User: The target is an AlpA family transcriptional regulator from Pelomonas saccharophila.

Target sequence: METLLSAQEVAALLKVSLRKFEQMVKDGKAPPHIRLGRLRRWPVEEVNEWMDERLREGAGAPHVGEEEN

Starting nanobody, numbered sequentially along the chain: QVQLVESGGGLVQAGGSLRLSCAASRRIIGFYNMAWFRQAPGKEREFVAKIDADDGSTTYGDSVKGRFTISRDNAEYLVYLQMDSLKPEDTAVYYCAAGLNIRSLEREPNVLYWGQGTQVTVSS

Structure prediction before any mutation:
């Protein structure tokens, strides 16, 4: 079984606005999606894997205020 | 796949307490709203408690309000149900659940991941 999410559902899960999520998609900075006809759908496991990867990249530390600039 | 595993169930006398735990197989569970449901013999599964992944706000079913407390671990990998002042009618299989939308998480069709359940038996 594979639950398919809408853009709005993924945005809600990631705690960003739909507008922000759409920009992430355009920038190539969002979970992968598939097309079902004209609809875009995000398999929930792909979103989960993407979140796992982001957590690993974040490796326990805040970045911006501590690391540079 | 996300797997949820409950523990802490068992036999307890009326008036007693138990603490249930729900562990997730993946750290991403921290992004999900979490809930507890229960199913007594011969009854439909019913909502018990939920906790918002964003602000930690909690909601309880009327029959458990004031007696049960849902909480989430600092690491956001564990969810608890503290059950105090237990009554025989609290006897049920308790299920951990995860979902996307906190407002709809009180309803089974909106649950994405279910645990296998843990038995709680409250004797007189």
């Amino acid at each position: 079984m594979e639950t398919l999410l809408s853009a709005q559902e993924v945005a809600a899960l990631l705690k960003v606005s739909l507008r922000k999520f759409e920009q992430m998609v355009k920038d190539g900075k969002a979970p992968p999606h598939i097309r079902l006809g004209r609809l875009r759908r995000w398999p929930v496991e792909e979103v989960n894997e993407w979140m796992d990867e982001r957590l690993r990249e974040g490796a326990g530390a805040p970045h911006v205020g501590e690391e540079e600039n | 796949q996300v797997q949820l595993v409950e523990s802490g169930g068992g036999l307890v006398q009326a008036g007693g307490s138990l603490r249930l735990s729900c562990a997730a197989s993946r750290r991403i569970i921290g992004f999900y709203n979490m809930a507890w449901f229960r199913q007594a013999p011969g009854k439909e599964r019913e909502f018990v408690a939920k906790i918002d992944a964003d602000d930690g706000s909690t909601t309880y079913g009327d029959s458990v309000k004031g007696r049960f407390t849902i909480s989430r671990d600092n690491a956001e990998y564990l969810v608890y149900l503290q059950m105090d002042s237990l009554k025989p009618e609290d006897t049920a299989v308790y299920y951990c659940a995860a979902g996307l939308n906190i407002r709809s998480l009180e309803r089974e069709p909106n649950v994405l991941y279910w645990g296998q359940g843990t038995q709680v038996t409250v004797s007189s």

Model: All structures here, and every judgment that binding rises, falls or holds, are computed rather than measured.

User: The binder's Tyr113, in CDR3, hydrogen-bonds to the target's Asn48. What does Y113N do?

Model: It is expected to give a weaker binder than the starting design. No reliable pose emerges. Asparagine can form hydrogen bonds, but is probably too short to reach the same partner.

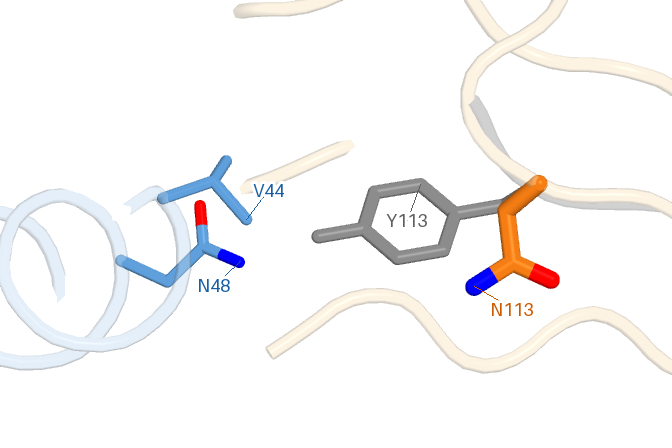
Y113N overlaid on the earlier pose near Val44 and Asn48, with the old side chain gray, the new one orange and target residues blue. Throughout, dashed lines are the polar contacts of just the one model drawn; the text counts only contacts that most of the models share.

User: Arg26 in CDR1 forms salt bridges with the target's Glu45, Glu49 and Asp52 and rests against Asn48. Asp54 in CDR2 lies against the target's Lys15. What about R26Y with D54E?

Model: A weaker binder is expected, and its placement is uncertain. Tyrosine has no positive charge to offer the acidic cluster, though either mutation could be responsible.

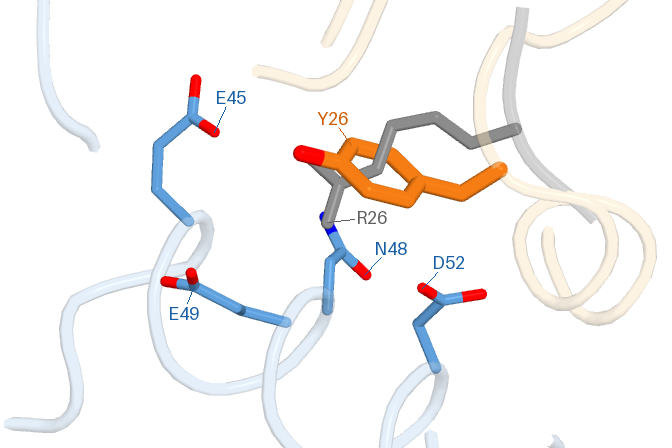
R26Y beside the target's Glu45, Asn48, Glu49 and Asp52.

User: And R26Y alone, replacing that salt-bridging arginine?

Model: This too is expected to be a weaker binder, with no dependable pose. R26Y is enough to do harm, probably through the lost charge pairing, so the effect of D54E stays unknown.

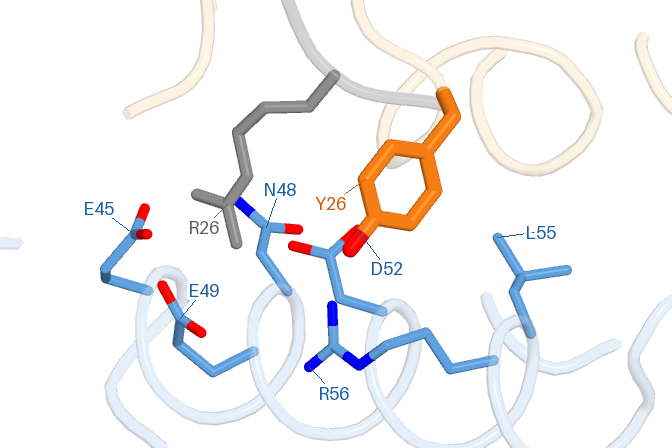
R26Y overlaid on the earlier pose, near the target's Glu45, Glu49 and Asp52.

User: Tyr32 in CDR1 leans on the target's Leu13 and hydrogen-bonds to Asn48. How does Y32F fare?

Model: The expectation is a weaker binder, without a settled pose. Phenylalanine keeps the ring and drops only the hydroxyl, which suggests that the bond to Asn48 matters.

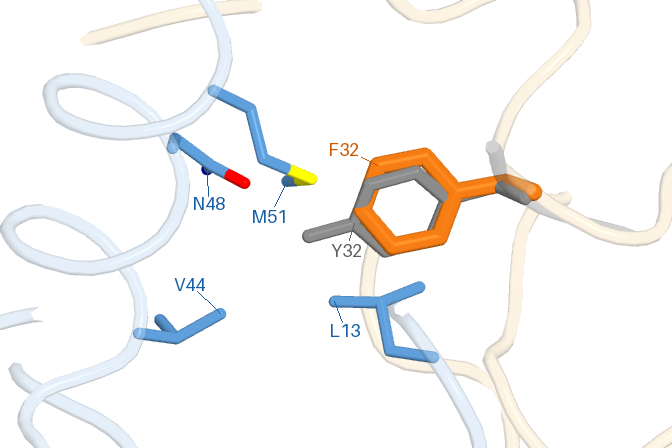
Y32F overlaid on the earlier pose, near the target's Leu13 and Asn48.

User: Leu100 in CDR3 nestles against the target's Leu5 and Leu13, the latter shared with Tyr32. What if Y32R and L100I come together?

Model: The design is expected to be a weaker binder and cannot be placed reliably. Arginine brings charge to a greasy patch, and isoleucine branches closer to the backbone than leucine. Either might spoil the fit.

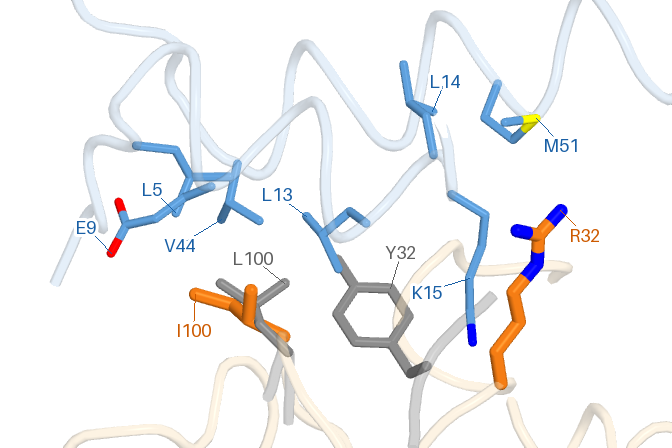
Y32R and L100I near the target's Leu5, Glu9 and Leu13.

User: Ile28 in CDR1 sits against the target's Asn48, Met51 and Asp52, close to the salt bridges of Arg26. What about R26K with I28R?

Model: Together they are expected to make a weaker binder, with an unresolved pose. Lysine keeps the charge but may bridge several carboxylates less well, while Arg28 may suit Met51 poorly. The two effects cannot be separated.

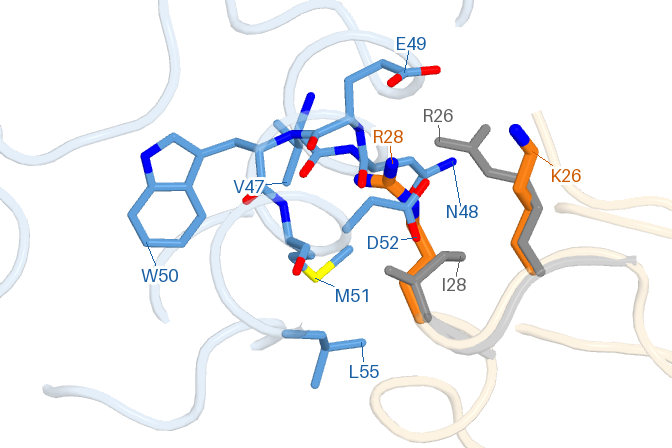
R26K and I28R overlaid on the earlier pose, near the target's Glu49, Met51 and Asp52.

User: What does R26L do at that same acidic cluster?

Model: It is expected to yield a weaker binder, so the starting design remains the running best. The pose is uncertain, but leucine cannot form salt bridges, which likely explains the result.

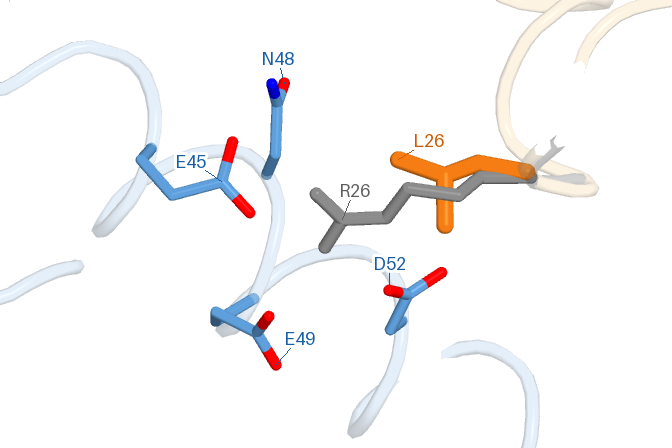
R26L overlaid on the earlier pose, near the target's Glu45, Glu49 and Asp52.

User: In CDR2, Ala53 only grazes the target's Lys15, while Asp54 lies against it. How do A53S and D54N fare?

Model: This design is expected to be a stronger binder and becomes the running best, carrying both mutations forward. Ser53 hydrogen-bonds to Lys15, while Asn54 makes only light contact. The new bond is a plausible cause, though neither mutation is tested alone.

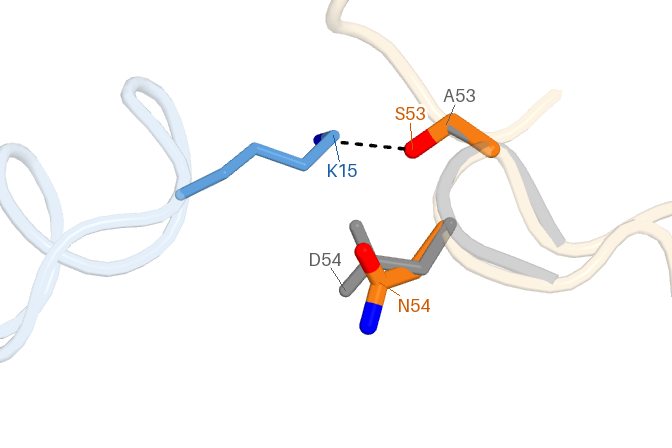
A53S and D54N beside the target's Lys15, with the old binder overlaid on the new pose.

User: Phe31 in CDR1 contacts the target's Leu13, Met51 and Leu55, and its backbone hydrogen-bonds to Lys15. What about F31M?

Model: A weaker binder than the running best is expected. Met31 keeps Leu13 and Met51 but loses Leu55 and the backbone bond. The binder's Gln1 also loses its backbone bond to the target's Glu45. A flexible chain probably fills this hydrophobic site less well than a broad ring.

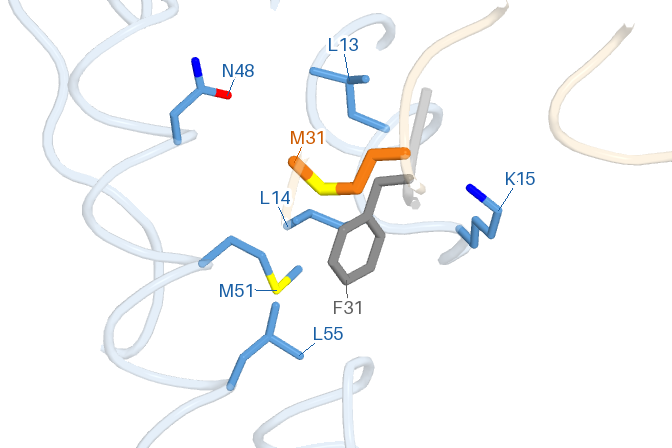
F31M among the target's Leu13, Lys15, Met51 and Leu55.

User: Tyr32 still touches the target's Leu13 and bonds to Asn48. What does Y32F do in the running best?

Model: Here it is expected to give a much weaker binder, with no trustworthy pose. The hydroxyl appears important with either version of CDR2.

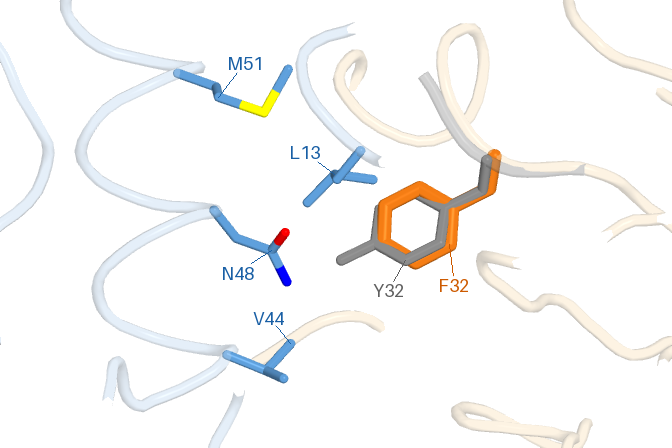
Y32F near the target's Leu13, Val44, Asn48 and Met51.

User: And Y32W, against those same partners?

Model: Tryptophan is expected to make a weaker binder, and the pose is again unclear. Its ring can donate a hydrogen bond, but the extra bulk and different geometry probably keep it from standing in for tyrosine.

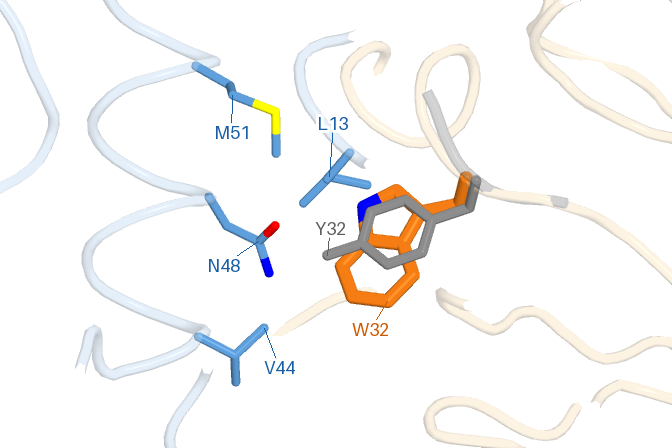
Y32W near the target's Leu13, Val44, Asn48 and Met51.

User: What about Y113S, at the other tyrosine bonded to the target's Asn48?

Model: A far weaker binder is expected, with no reliable placement. Serine keeps a hydroxyl but holds it near the backbone. As with asparagine, reach seems to be the problem.

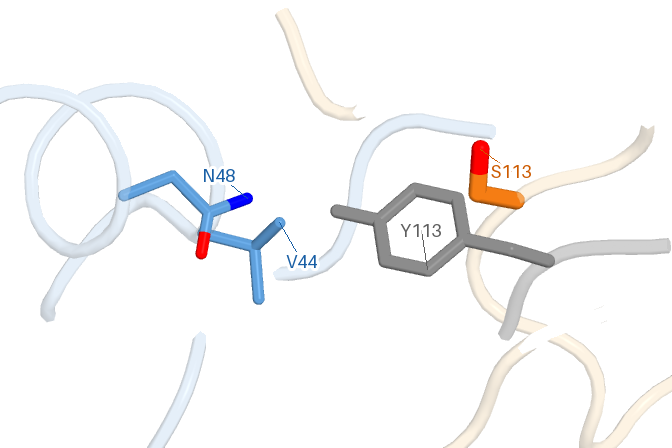
Y113S near the target's Val44 and Asn48.

User: Glu108 in CDR3 has no lasting contact with the target. What does E108P do?

Model: It is expected to produce a stronger binder, and joins the running best. Pro108 makes no steady contact either, so contacts do not explain the gain. Proline may stiffen the loop, or removing a negative charge may help near an acidic target surface.

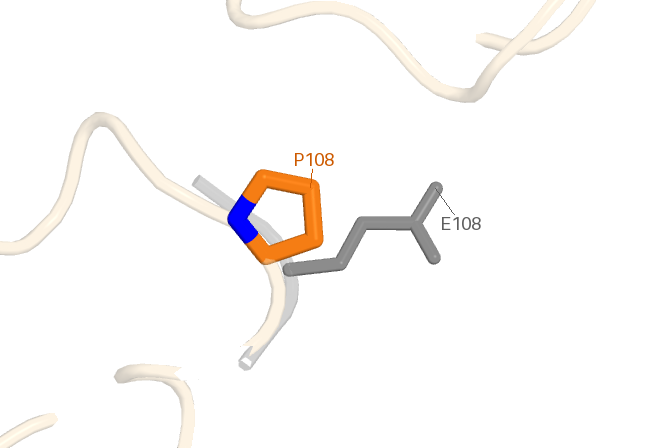
E108P, with no target residue close enough to be drawn.

User: Arg26 still pairs with the target's three acids, and Leu112 in CDR3 rests on the target's Thr3. How do R26H and L112F fare?

Model: The pair is expected to make a much weaker binder, whose pose is unresolved. Histidine is shorter than arginine and mostly neutral, a likely handicap here. Phe112 might add crowding, but its share is unknown.

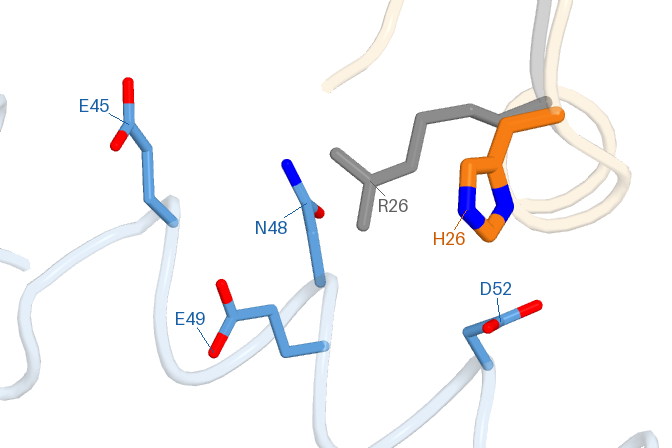
R26H beside the target's Glu45, Asn48, Glu49 and Asp52.

User: Ser53 hydrogen-bonds to the target's Lys15, and Asn54 now lies against it. What about S53Y with N54Y?

Model: That design is expected to be a far weaker binder, with no dependable pose. Two large rings may crowd a spot where small polar residues fit, though one alone could be the cause.

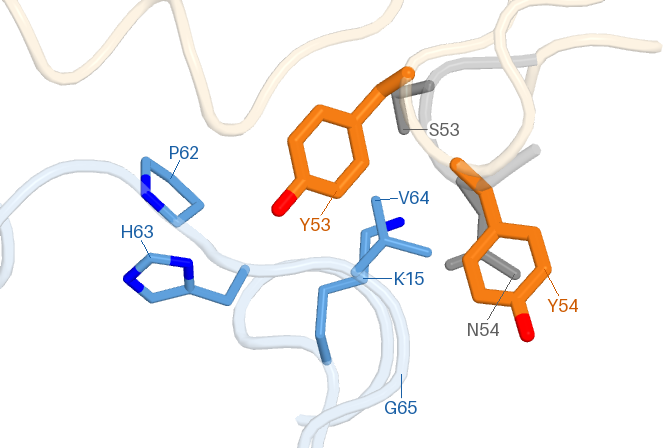
S53Y and N54Y near the target's Lys15, Pro62, His63 and Val64.

User: Asn101 in CDR3 makes no steady contact with the target. What happens with N101P?

Model: A stronger binder is expected, and this becomes the running best. Pro101 settles against the target's Leu13. Elsewhere, the binder's Phe31 gains contact with Ala61, its Ile102 reaches Gln8, and its Asn54 hydrogen-bonds to Lys15. Proline probably adds nonpolar surface while holding the loop in a helpful shape.

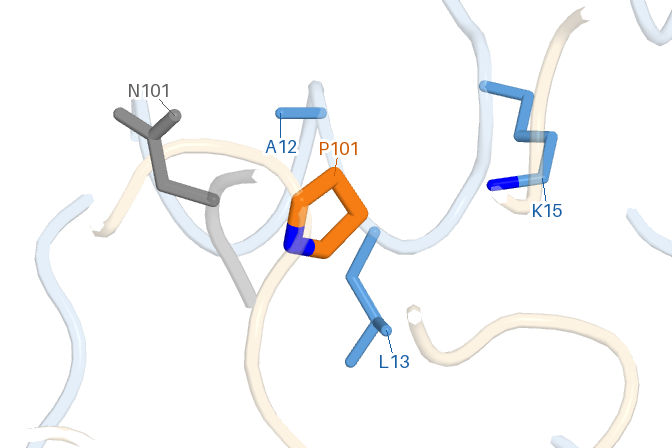
N101P near the target's Ala12, Leu13 and Lys15.

User: Gly30 in CDR1 has no lasting target contact. Phe31 touches the target's Leu13, Met51 and Ala61, with its backbone bonded to Lys15. What about G30I with F31M?

Model: The result is expected to be a weaker binder. Ile30 reaches the target's Leu55, while Met31 trades Ala61 for Asn48 and keeps its other contacts. The binder's Arg26 loses all three salt bridges and moves against Leu55, and its Arg27 meets Asn48 and Asp52. This apparent loop rearrangement may cost more than the new packing returns, although F31M is also unfavorable alone.

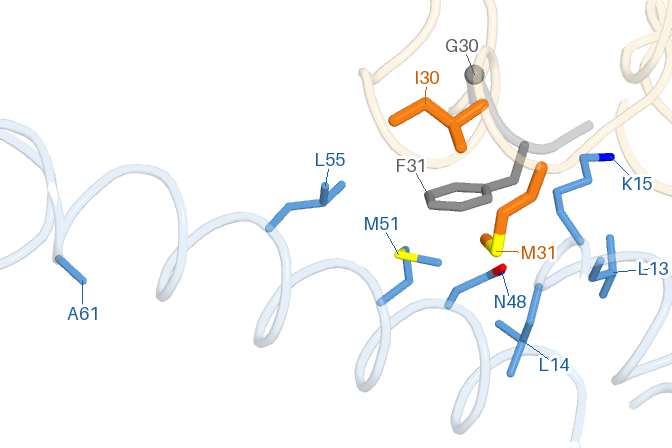
G30I and F31M near the target's Leu13, Lys15, Met51 and Leu55.

User: What if G30I, at that noncontacting glycine, comes with Y113F, at the tyrosine bonded to the target's Asn48?

Model: A much weaker binder is expected. Phe113 loses the hydrogen bond and only brushes the target's Val44, Glu45 and Asn48. Ile30 again meets Leu55, as does Arg26, which gives up its salt bridges, while the binder's Arg27 touches Asn48 and Met51. Both G30I designs show this shift, suggesting that glycine permits the loop shape Arg26 needs. The missing hydroxyl may add to the loss.

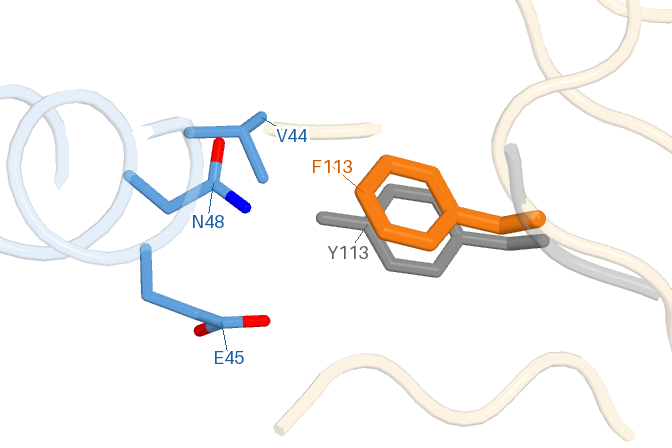
Y113F near the target's Val44, Glu45 and Asn48.

User: Which design is best overall?

Model: The one carrying A53S, D54N, N101P and E108P. It is expected to be a much stronger binder than the starting design, and its interface is predicted with moderate confidence.

Final sequence: QVQLVESGGGLVQAGGSLRLSCAASRRIIGFYNMAWFRQAPGKEREFVAKIDSNDGSTTYGDSVKGRFTISRDNAEYLVYLQMDSLKPEDTAVYYCAAGLPIRSLERPPNVLYWGQGTQVTVSS

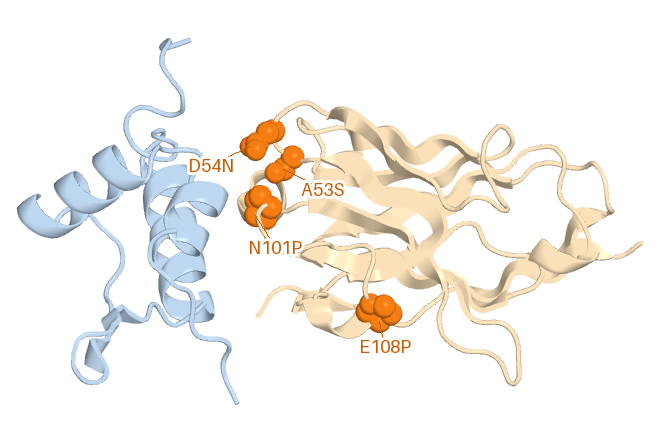
The final complex, with the target pale blue, the binder pale orange and the side chains that differ from the start as orange spheres.

User: What does this target want from a binder?

Model: The predictions favor arginine at binder position 26, facing the target's helical Glu45, Glu49 and Asp52. They also favor tyrosines at 32 and 113, long enough to place a hydroxyl at the target's Asn48.

The target's Leu5, Leu13 and Met51 suit nonpolar partners, supplied by the binder's Ile28, Phe31, Leu100 and Pro101. Its Lys15 suits small polar residues, Ser53 and Asn54, favored as a pair. In CDR3, proline is also favored at 108, away from the interface, and Arg103 forms an untested salt bridge with the target's Glu9.

The predictions argue against removing the charge at 26, shortening either tyrosine or dropping its hydroxyl, and putting tryptophan at 32, methionine at 31 or bulky rings at both 53 and 54. Gly30 is probably best kept, since added packing there comes with the loss of the Arg26 salt bridges.